# Minibinder design against a Yersinia prophage tail fiber N-terminal domain-containing protein

Target sequence: MSILVSGVLMDPAGRPISEAQITLTAIANSLSVLNGFSATVETDSAGHYGITLAVGSYSIGIAAEGRNHIYGAITLDDTTGPSTLNQLLKQQIMESEVTPDVILYFRQIQQQVANDLSTVKVLEGRATDAAGSASASRDAAQQYATGLAEAVASAKAYRDQAERDAVTATLGAASATLSKDAATVSQQASAQSENNARQYRDEAKQAATTAAEDA

Starting binder: MSLIELLREAAERLEEMIEEFSELAEGEEDGDYYNDAIYYVFGEDLNEMLKAVREELEKLEREERR

A model of the two together, with the target as the first chain:
């Protein structure tokens, strides 16, 4: 069984350490590796390293910038997943009895900062959600205002048309009255002509009767 | 205290600790194994936290300007 050990080698200021030689030396026999087996990997220009190691225990040496350090030992077993070198070294350090005060202080600061960051992210999320809701409400209100303005314009147009129709109806009624009056005058004139014609017929009958008797 | 001030203080605490670790790691080579490993190993953790705090701080500062 093999475990990938990879990452970026950095100094405490977060600067990558390029062209460092990381040497892992097996320090006990196992089913997978013999005591004394040694593997070396070099970090690239960005500080990246990667190496696959069989399960076992290894001492770690790092050579960089003209310095050589033995940084300790790590143990890889069948429960070890892919890891960075620093994760494995940190696990070893945390299992040690040495320097508990500096580790406790560091963990206290880590916990405090993690809590502060978590709180900020939660509050920021809630503020973002609230801003989104407010924006949607504003957009909806704008749409209602537009619809109302259109309804008001339509109502005004209908009122104006109704006013024009009323004027037209009034004028039409007046015109109908004038036509009625004119028809009345015409009926009266026709009646007079009929009376005149009847009078002339009666006079003609009288004259004919008179002429027949004289004679 | 505003959320921005809270994160600024967190970043300052992390920066101070990183600087202290850098000075101790760059000191004389007569430090023992645990001191050197502690500064390198936990320096990585401190830098990761500082990056996360700075990213959130920049995000909040950008939003405040709007």
């Amino acid at each position: 069984m093999s475990i990938l050990v990879s990452g970026v080698l950095m100094d405490p200021a977060g600067r990558p350490i390029s062209e460092a030689q990381i040497t892992l030396t097996a320090i006990a026999n196992s089913l997978s590796v013999l005591n004394g087996f040694s593997a070396t990997v070099e970090t690239d220009s960005a500080g990246h390293y990667g190496i696959t190691l069989a399960v076992g225990s290894y001492s770690i040496g790092i050579a960089a910038e003209g310095r050589n350090h033995i940084y300790g030992a790590i143990t890889l077993d069948d429960t070890t997943g892919p890891s960075t070198l620093n994760q494995l070294l940190k696990q070893q350090i945390m299992e040690s009895e040495v320097t508990p005060d500096v580790i406790l202080y560091f963990r206290q600061i880590q916990q405090q900062v993690a809590n502060d960051l978590s709180t900020v992210k939660v509050l920021e999320g809630r503020a973002t959600d609230a801003a989104g809701s407010a924006s949607a409400s504003r957009d909806a209100a704008q749409q209602y205002a537009t619809g109302l303005a259109e309804a008001v314009a339509s109502a005004k147009a209908y009122r104006d048309q109704a006013e024009r129709d009323a004027v037209t109806a009034t004028l039409g009624a007046a015109s109908a009255t004038l036509s009625k009056d004119a028809a009345t005058v015409s009926q009266q004139a026709s009646a007079q002509s009929e009376n005149n014609a009847r009078q002339y017929r009666d006079e003609a009958k009288q004259a004919a009767t008179t002429a027949a008797e004289d004679a | 205290m505003s959320l921005i001030e809270l994160l600024r203080e967190a970043a300052e605490r992390l920066e101070e600790m990183i600087e202290e670790f850098s000075e101790l790691a760059e000191g004389e080579e007569d430090g023992d194994y645990y001191n050197d490993a502690i500064y390198y190993v936990f320096g990585e953790d401190l830098n990761e936290m500082l990056k996360a705090v700075r990213e959130e701080l920049e995000k909040l500062e950008r939003e405040e300007r709007r």

None of these binders was made or assayed, so every structure and binding effect described here is a prediction.

## The binder's two helices

Round 1 changed the starting binder at L14->D in helix 1 and A52->L in helix 2, and computed binding went down. Neither version could be placed reliably on the target, so there were no contacts to explain the drop. The start remained the incumbent.

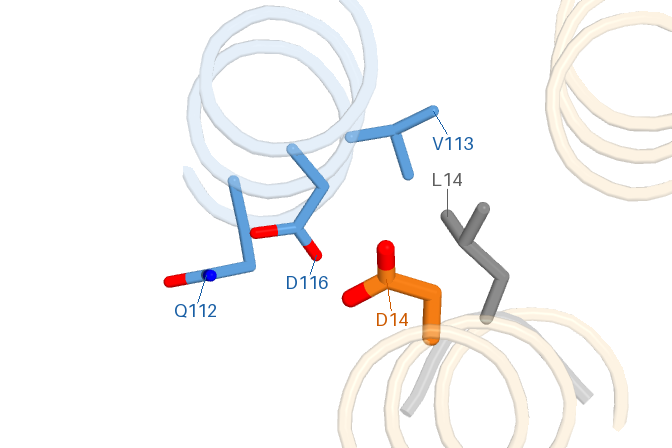
L14->D near the target's Q112, V113 and D116, with the old binder overlaid on the new pose, the old side chain gray, the new one orange and target residues blue. These views use one predicted model apiece and draw its polar contacts as dashes; the discussion ignores those that don't recur across predictions.

In round 2, L7->I, Y39->T and E44->T weakened the modelled interaction. The binder's position was still uncertain, which left the cause open, and the changes were dropped.

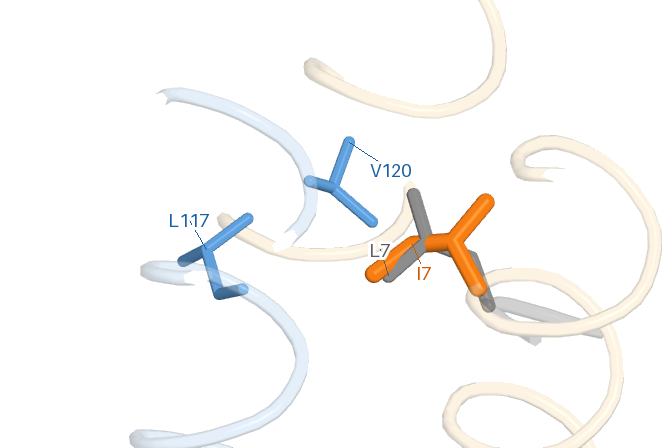
L7->I with the target's L117 and V120.

Round 3 paired L14->M with D36->N, giving a design less likely to bind, by the model. Again there was no dependable pose to interpret, and the start was retained.

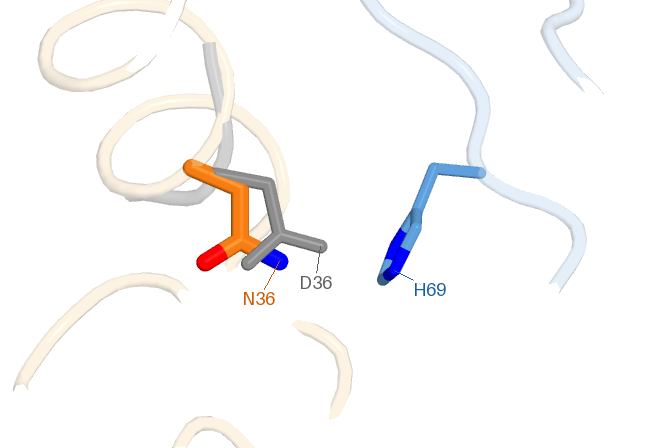
D36->N beside the target's H69.

With S22->T and Y33->V in round 4, computed binding went up, and this design became the incumbent. The binder now had a definite position, with its T22 grazing the target's P12, A13 and R15 and its V33 making no lasting contact. Such faint contacts did little to explain the gain.

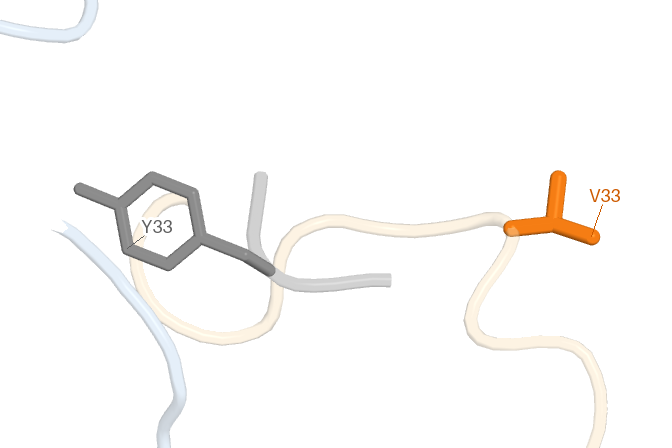
Y33->V with the old binder overlaid on the new pose and no target residue near enough to draw.

## The binder's loop and the end of helix 1

Round 5 tried D30->E alone, and computed binding held about level. Neither acid at this loop position kept in touch with the target. The backbone of binder E26 gained a hydrogen bond to target R67, while binder R13 lost its salt bridge to target D116. The incumbent stayed.

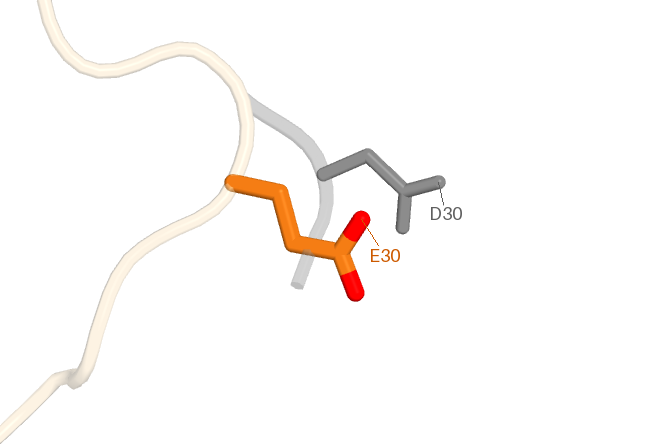
D30->E, with no target residue close enough to draw.

The modelled interaction got stronger in round 6 with E20->M, which was kept. The glutamate had made no steady contact, whereas the methionine brushed the target's V102, where a nonpolar chain plausibly suited better than a charge. Elsewhere, binder V33 settled against target I70, binder Y40 moved from target I70 to Y71, and binder R13 lost its bridge to target D116. Part of the benefit may therefore have been indirect.

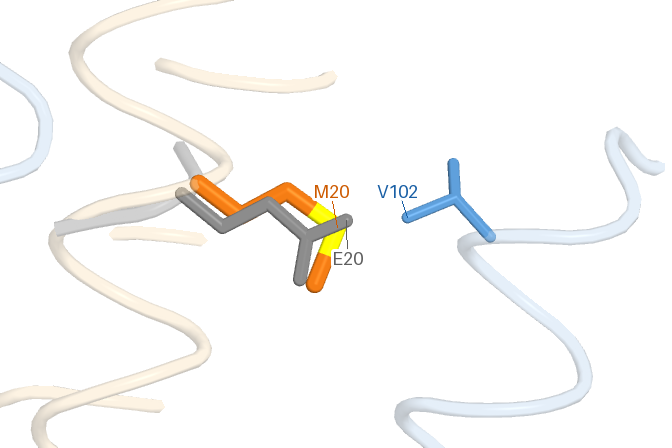
E20->M next to the target's V102.

## The target's helical face, from N86 to E124

Round 7 combined A25->I, Y34->M, V41->Q and E63->N. Computed binding fell sharply, and all were discarded. In the incumbent, binder A25 had rested on target P12, Y34 on target I93, and V41 among the target's N86, L89, K90 and I93; binder E63 had sat near the like-charged target E124. The variant had no reliable pose. A polar glutamine in the valine's partly hydrophobic pocket was a plausible cause, though it was never tested alone.

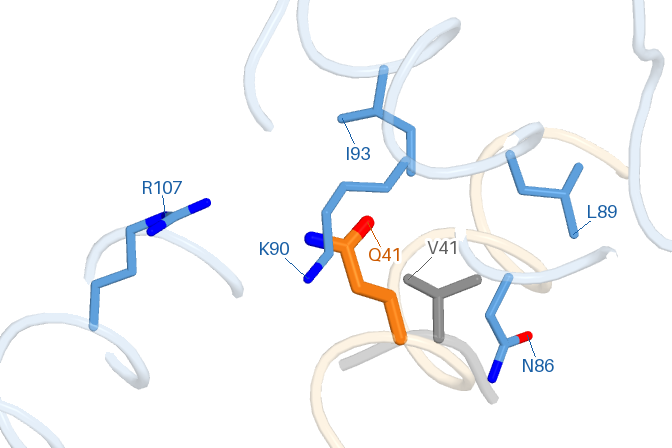
V41->Q among the target's N86, L89, K90, I93 and R107.

E44->Y, the only change in round 8, made the design much less likely to bind, by the model. The glutamate had hydrogen-bonded to the target's N86, and with tyrosine the binder could no longer be placed with confidence. The ring was probably too bulky, or unable to reproduce that bond. E44 stayed.

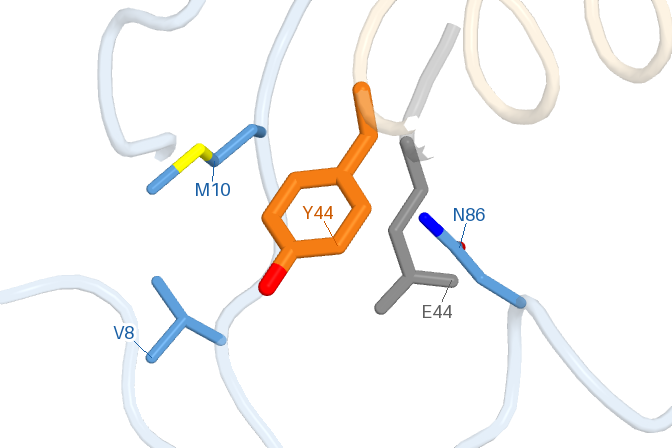
E44->Y with the target's V8, M10 and N86.

Round 9 brought L3->P, E28->A, F42->L and E63->R, and the modelled interaction strengthened. At binder position 63, a like-charge pairing with target E124 became a salt bridge, the clearest chemical gain. The backbone of binder A28 hydrogen-bonded to target R67, where E28 had made no steady contact. The other changes trimmed contacts: binder P3 kept target V120 but gave up L123, and binder L42 kept target F106 but gave up K90 and I103. Binder R13 also regained its bridge to target D116. The set was carried forward, with no way to divide the credit.

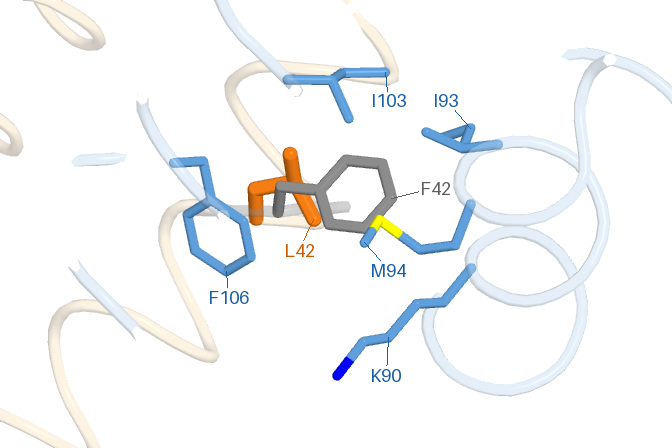
F42->L with the target's K90, I93, M94, I103 and F106.

After P3->I, Y39->E and E44->D in round 10, computed binding dropped steeply, and the incumbent stood. Binder P3 had touched target V120, Y39 had lain against target V102, and E44 had bonded to target N86; the variant lacked a trustworthy pose. Aspartate may have been too short to reach N86, and a charge may have suited V102 poorly, but these effects could not be separated.

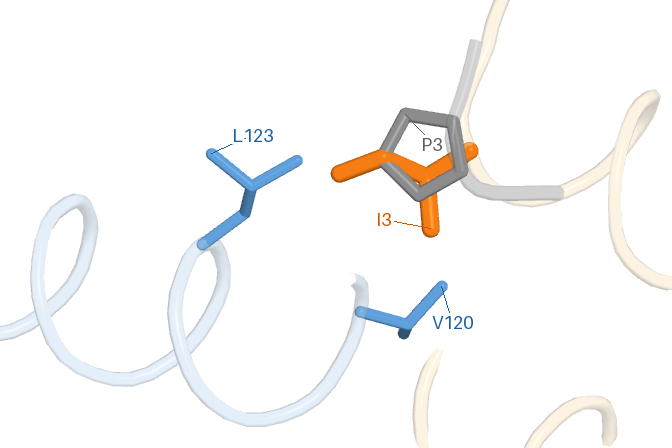
P3->I near the target's V120 and L123, with the variant overlaid on the earlier design's pose.

## The target's R67–G72 strand and the helices around D116 and I93

Round 11 made D30->E, V33->A and D36->N, and the result was more likely to bind, by the model. Binder A33 still lay against the target's I70 and Y71, as the valine had. Binder D36 had hydrogen-bonded to target H69, and N36 bonded to that residue's backbone; an amide can donate to a backbone carbonyl, which a carboxylate cannot. Binder T22 gained a bond to the backbone of target A13. D30->E gave up a salt bridge to target R67 and had been neutral in round 5, so the other changes seemed likelier sources of the gain. All three entered the incumbent.

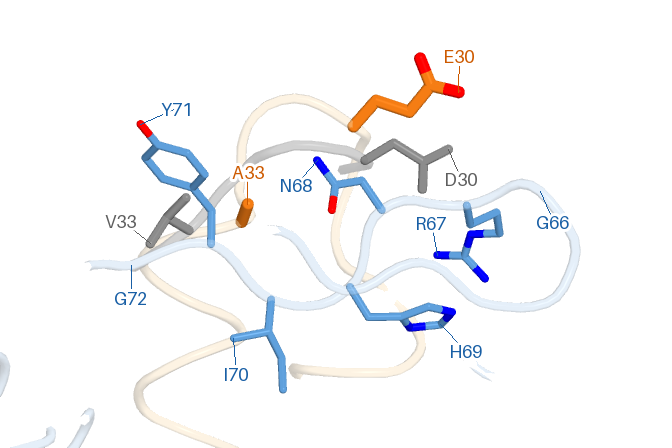
V33->A and D30->E along the target's G66 to G72.

L6->Y and L60->N left the modelled interaction essentially unchanged in round 12. The binder's tyrosine kept the leucine's contacts with target D116 and T119 and also reached L123. Binder N60 replaced packing against target E124 with a hydrogen bond. The new contacts brought no net benefit, and neither change was kept.

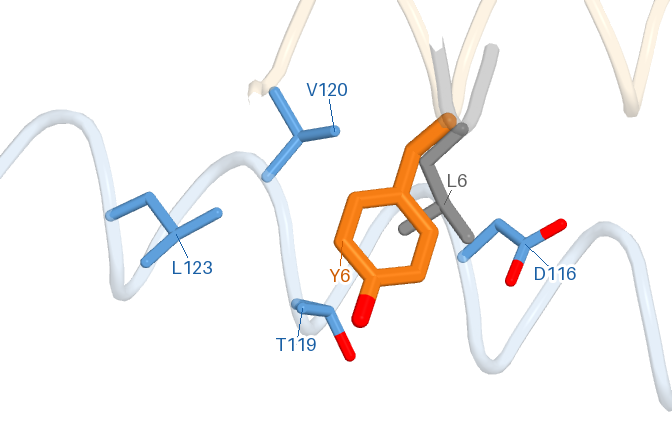
L6->Y with the target's D116, T119, V120 and L123.

Round 13 tested A37->G with Y40->K, and the modelled interaction became far weaker. Binder Y40 had nestled against the target's M10, D11, P12, I17 and I70 and hydrogen-bonded to its H69, while binder A37 had skimmed target I70, Y71 and I93. With both replaced, the pose was no longer dependable. Lysine may have put a charge into a largely nonpolar site, and glycine may have loosened helix 2. Both were rejected.

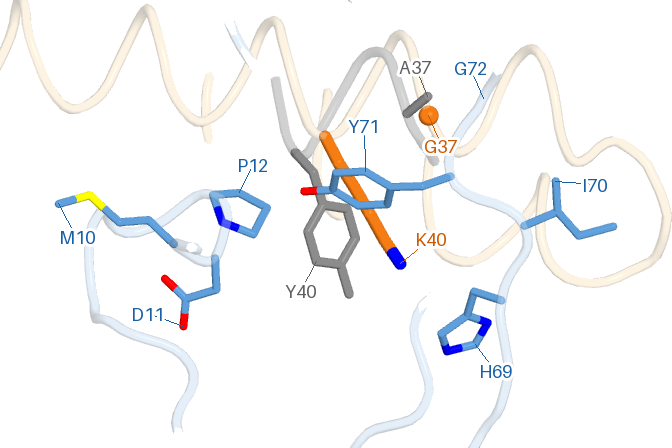
Y40->K and A37->G with the target's M10 to P12 and H69 to G72.

Computed binding rose in round 14 with L6->I and Y40->M, giving a new incumbent. Binder I6 stayed on target D116 and exchanged T119 for the more hydrophobic V120. Of the tyrosine's target partners, binder M40 retained just I70, so the contacts did not readily explain the rise. The ring was evidently dispensable, which suggested that its loss alone had not caused the drop in round 13.

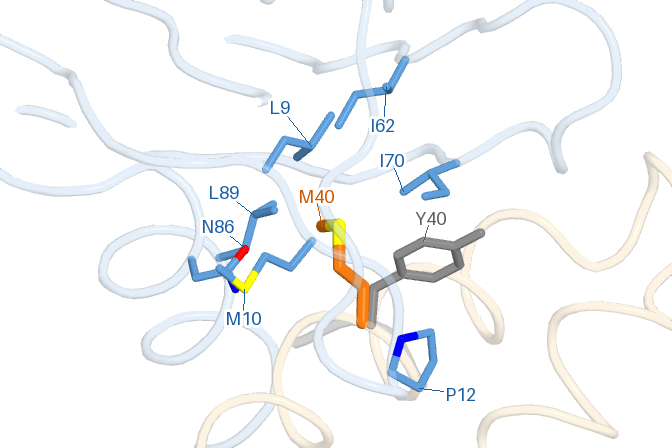
Y40->M with the target's L9, M10, P12, I62, I70, N86 and L89.

Round 15 introduced Y34->L and D45->E, and the model rated binding more likely. Binder Y34 had only glanced off the target's Y71, I93 and S96, whereas leucine sat firmly against I93, a natural aliphatic match. Binder E45 preserved the aspartate's salt bridge to target K90 and its contact with F106, and the longer chain now also lay along K90. Binder M40 reached target N86 as well. Both changes were adopted.

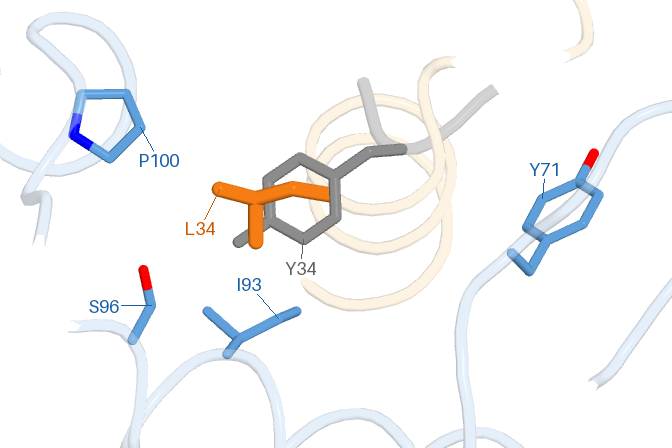
Y34->L with the target's Y71, I93, S96 and P100.

A37->L, alone in round 16, lowered computed binding. The alanine had contacted target I93, and the leucine added I70 and L89. However, binder E30, which by then lay along the target's strand, lost its contacts with N68 and H69 and its backbone hydrogen bond to I70. The larger side chain probably pushed the binder's loop off that strand, and alanine was retained.

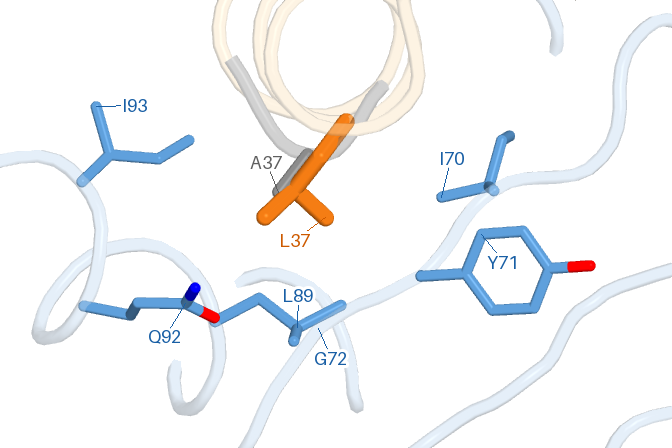
A37->L with the target's I70, Y71, G72, L89, Q92 and I93.

Round 17 applied I6->Y, M17->K, G31->I and A33->W, and computed binding went down by a wide margin. Binder Y6 spread over the target's D116, T119, V120 and L123, hydrogen-bonding to D116. Binder M17 had covered target Y105, F106 and I109; the lysine bonded to Y105 but lost F106. Binder I31 lost the glycine's light touch on target I70, and binder W33 extended beyond target I70 and Y71 to G72, while binder E30 came away from target N68 and H69. Since tyrosine at position 6 had been tolerated in round 12, the likelier causes were charge on a hydrophobic patch and crowding at the strand. None of the changes was kept.

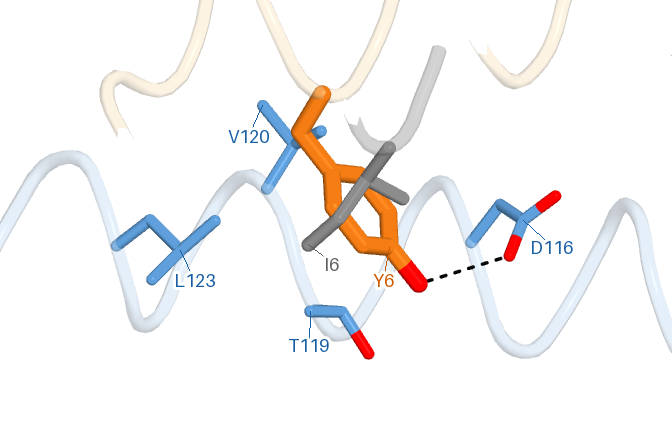
I6->Y with the target's D116, T119, V120 and L123.

## The interface as a whole

The best design came from round 15 and accumulated the changes of rounds 4, 6, 9, 11, 14 and 15. Its modelled interaction was far stronger than the start's, and its interface was predicted with confidence.

Final binder: MSPIEILREAAERLEEMIEMFTELAEGAEEGDALNNAIYMVLGEELNEMLKAVREELEKLERRERR

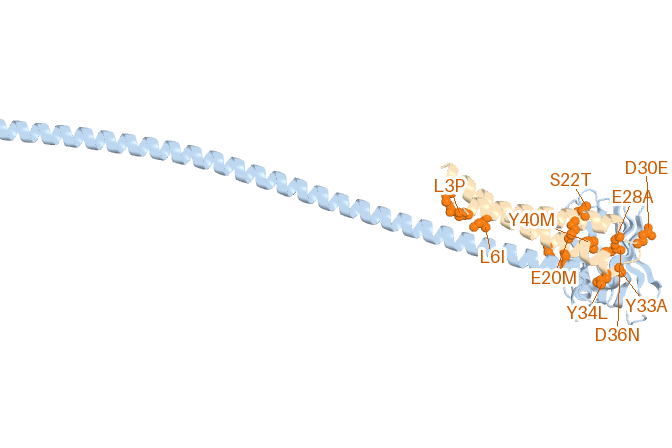
The final complex, with the target pale blue, the binder pale orange and side chains that differ from the start as orange spheres.

The predictions favored nonpolar side chains along the target's helices. Binder P3, I6 and L7 covered target V120, and binder L14, M17, M20 and F21 spanned target V102 to V113. Binder L34, I38 and V41 gathered around target I93, and binder L42, L46 and M49 around target F106. Methionine served at position 40, against the target's I62, Y71 and N86.

The favored polar residues had specific partners: binder R13 with target D116, E45 with target K90, R63 with target E124, and E44 with target N86. Along the target's strand, binder E30 and N36 hydrogen-bonded to the I70 backbone, with small alanines nearby at 33 and 37.

The clearest things to avoid, by the model, were tyrosine at binder position 44 and leucine at 37, each tested alone. Combined changes also cautioned, less firmly, against charged or polar side chains at 17, 40 and 41 and against bulk at 31 and 33.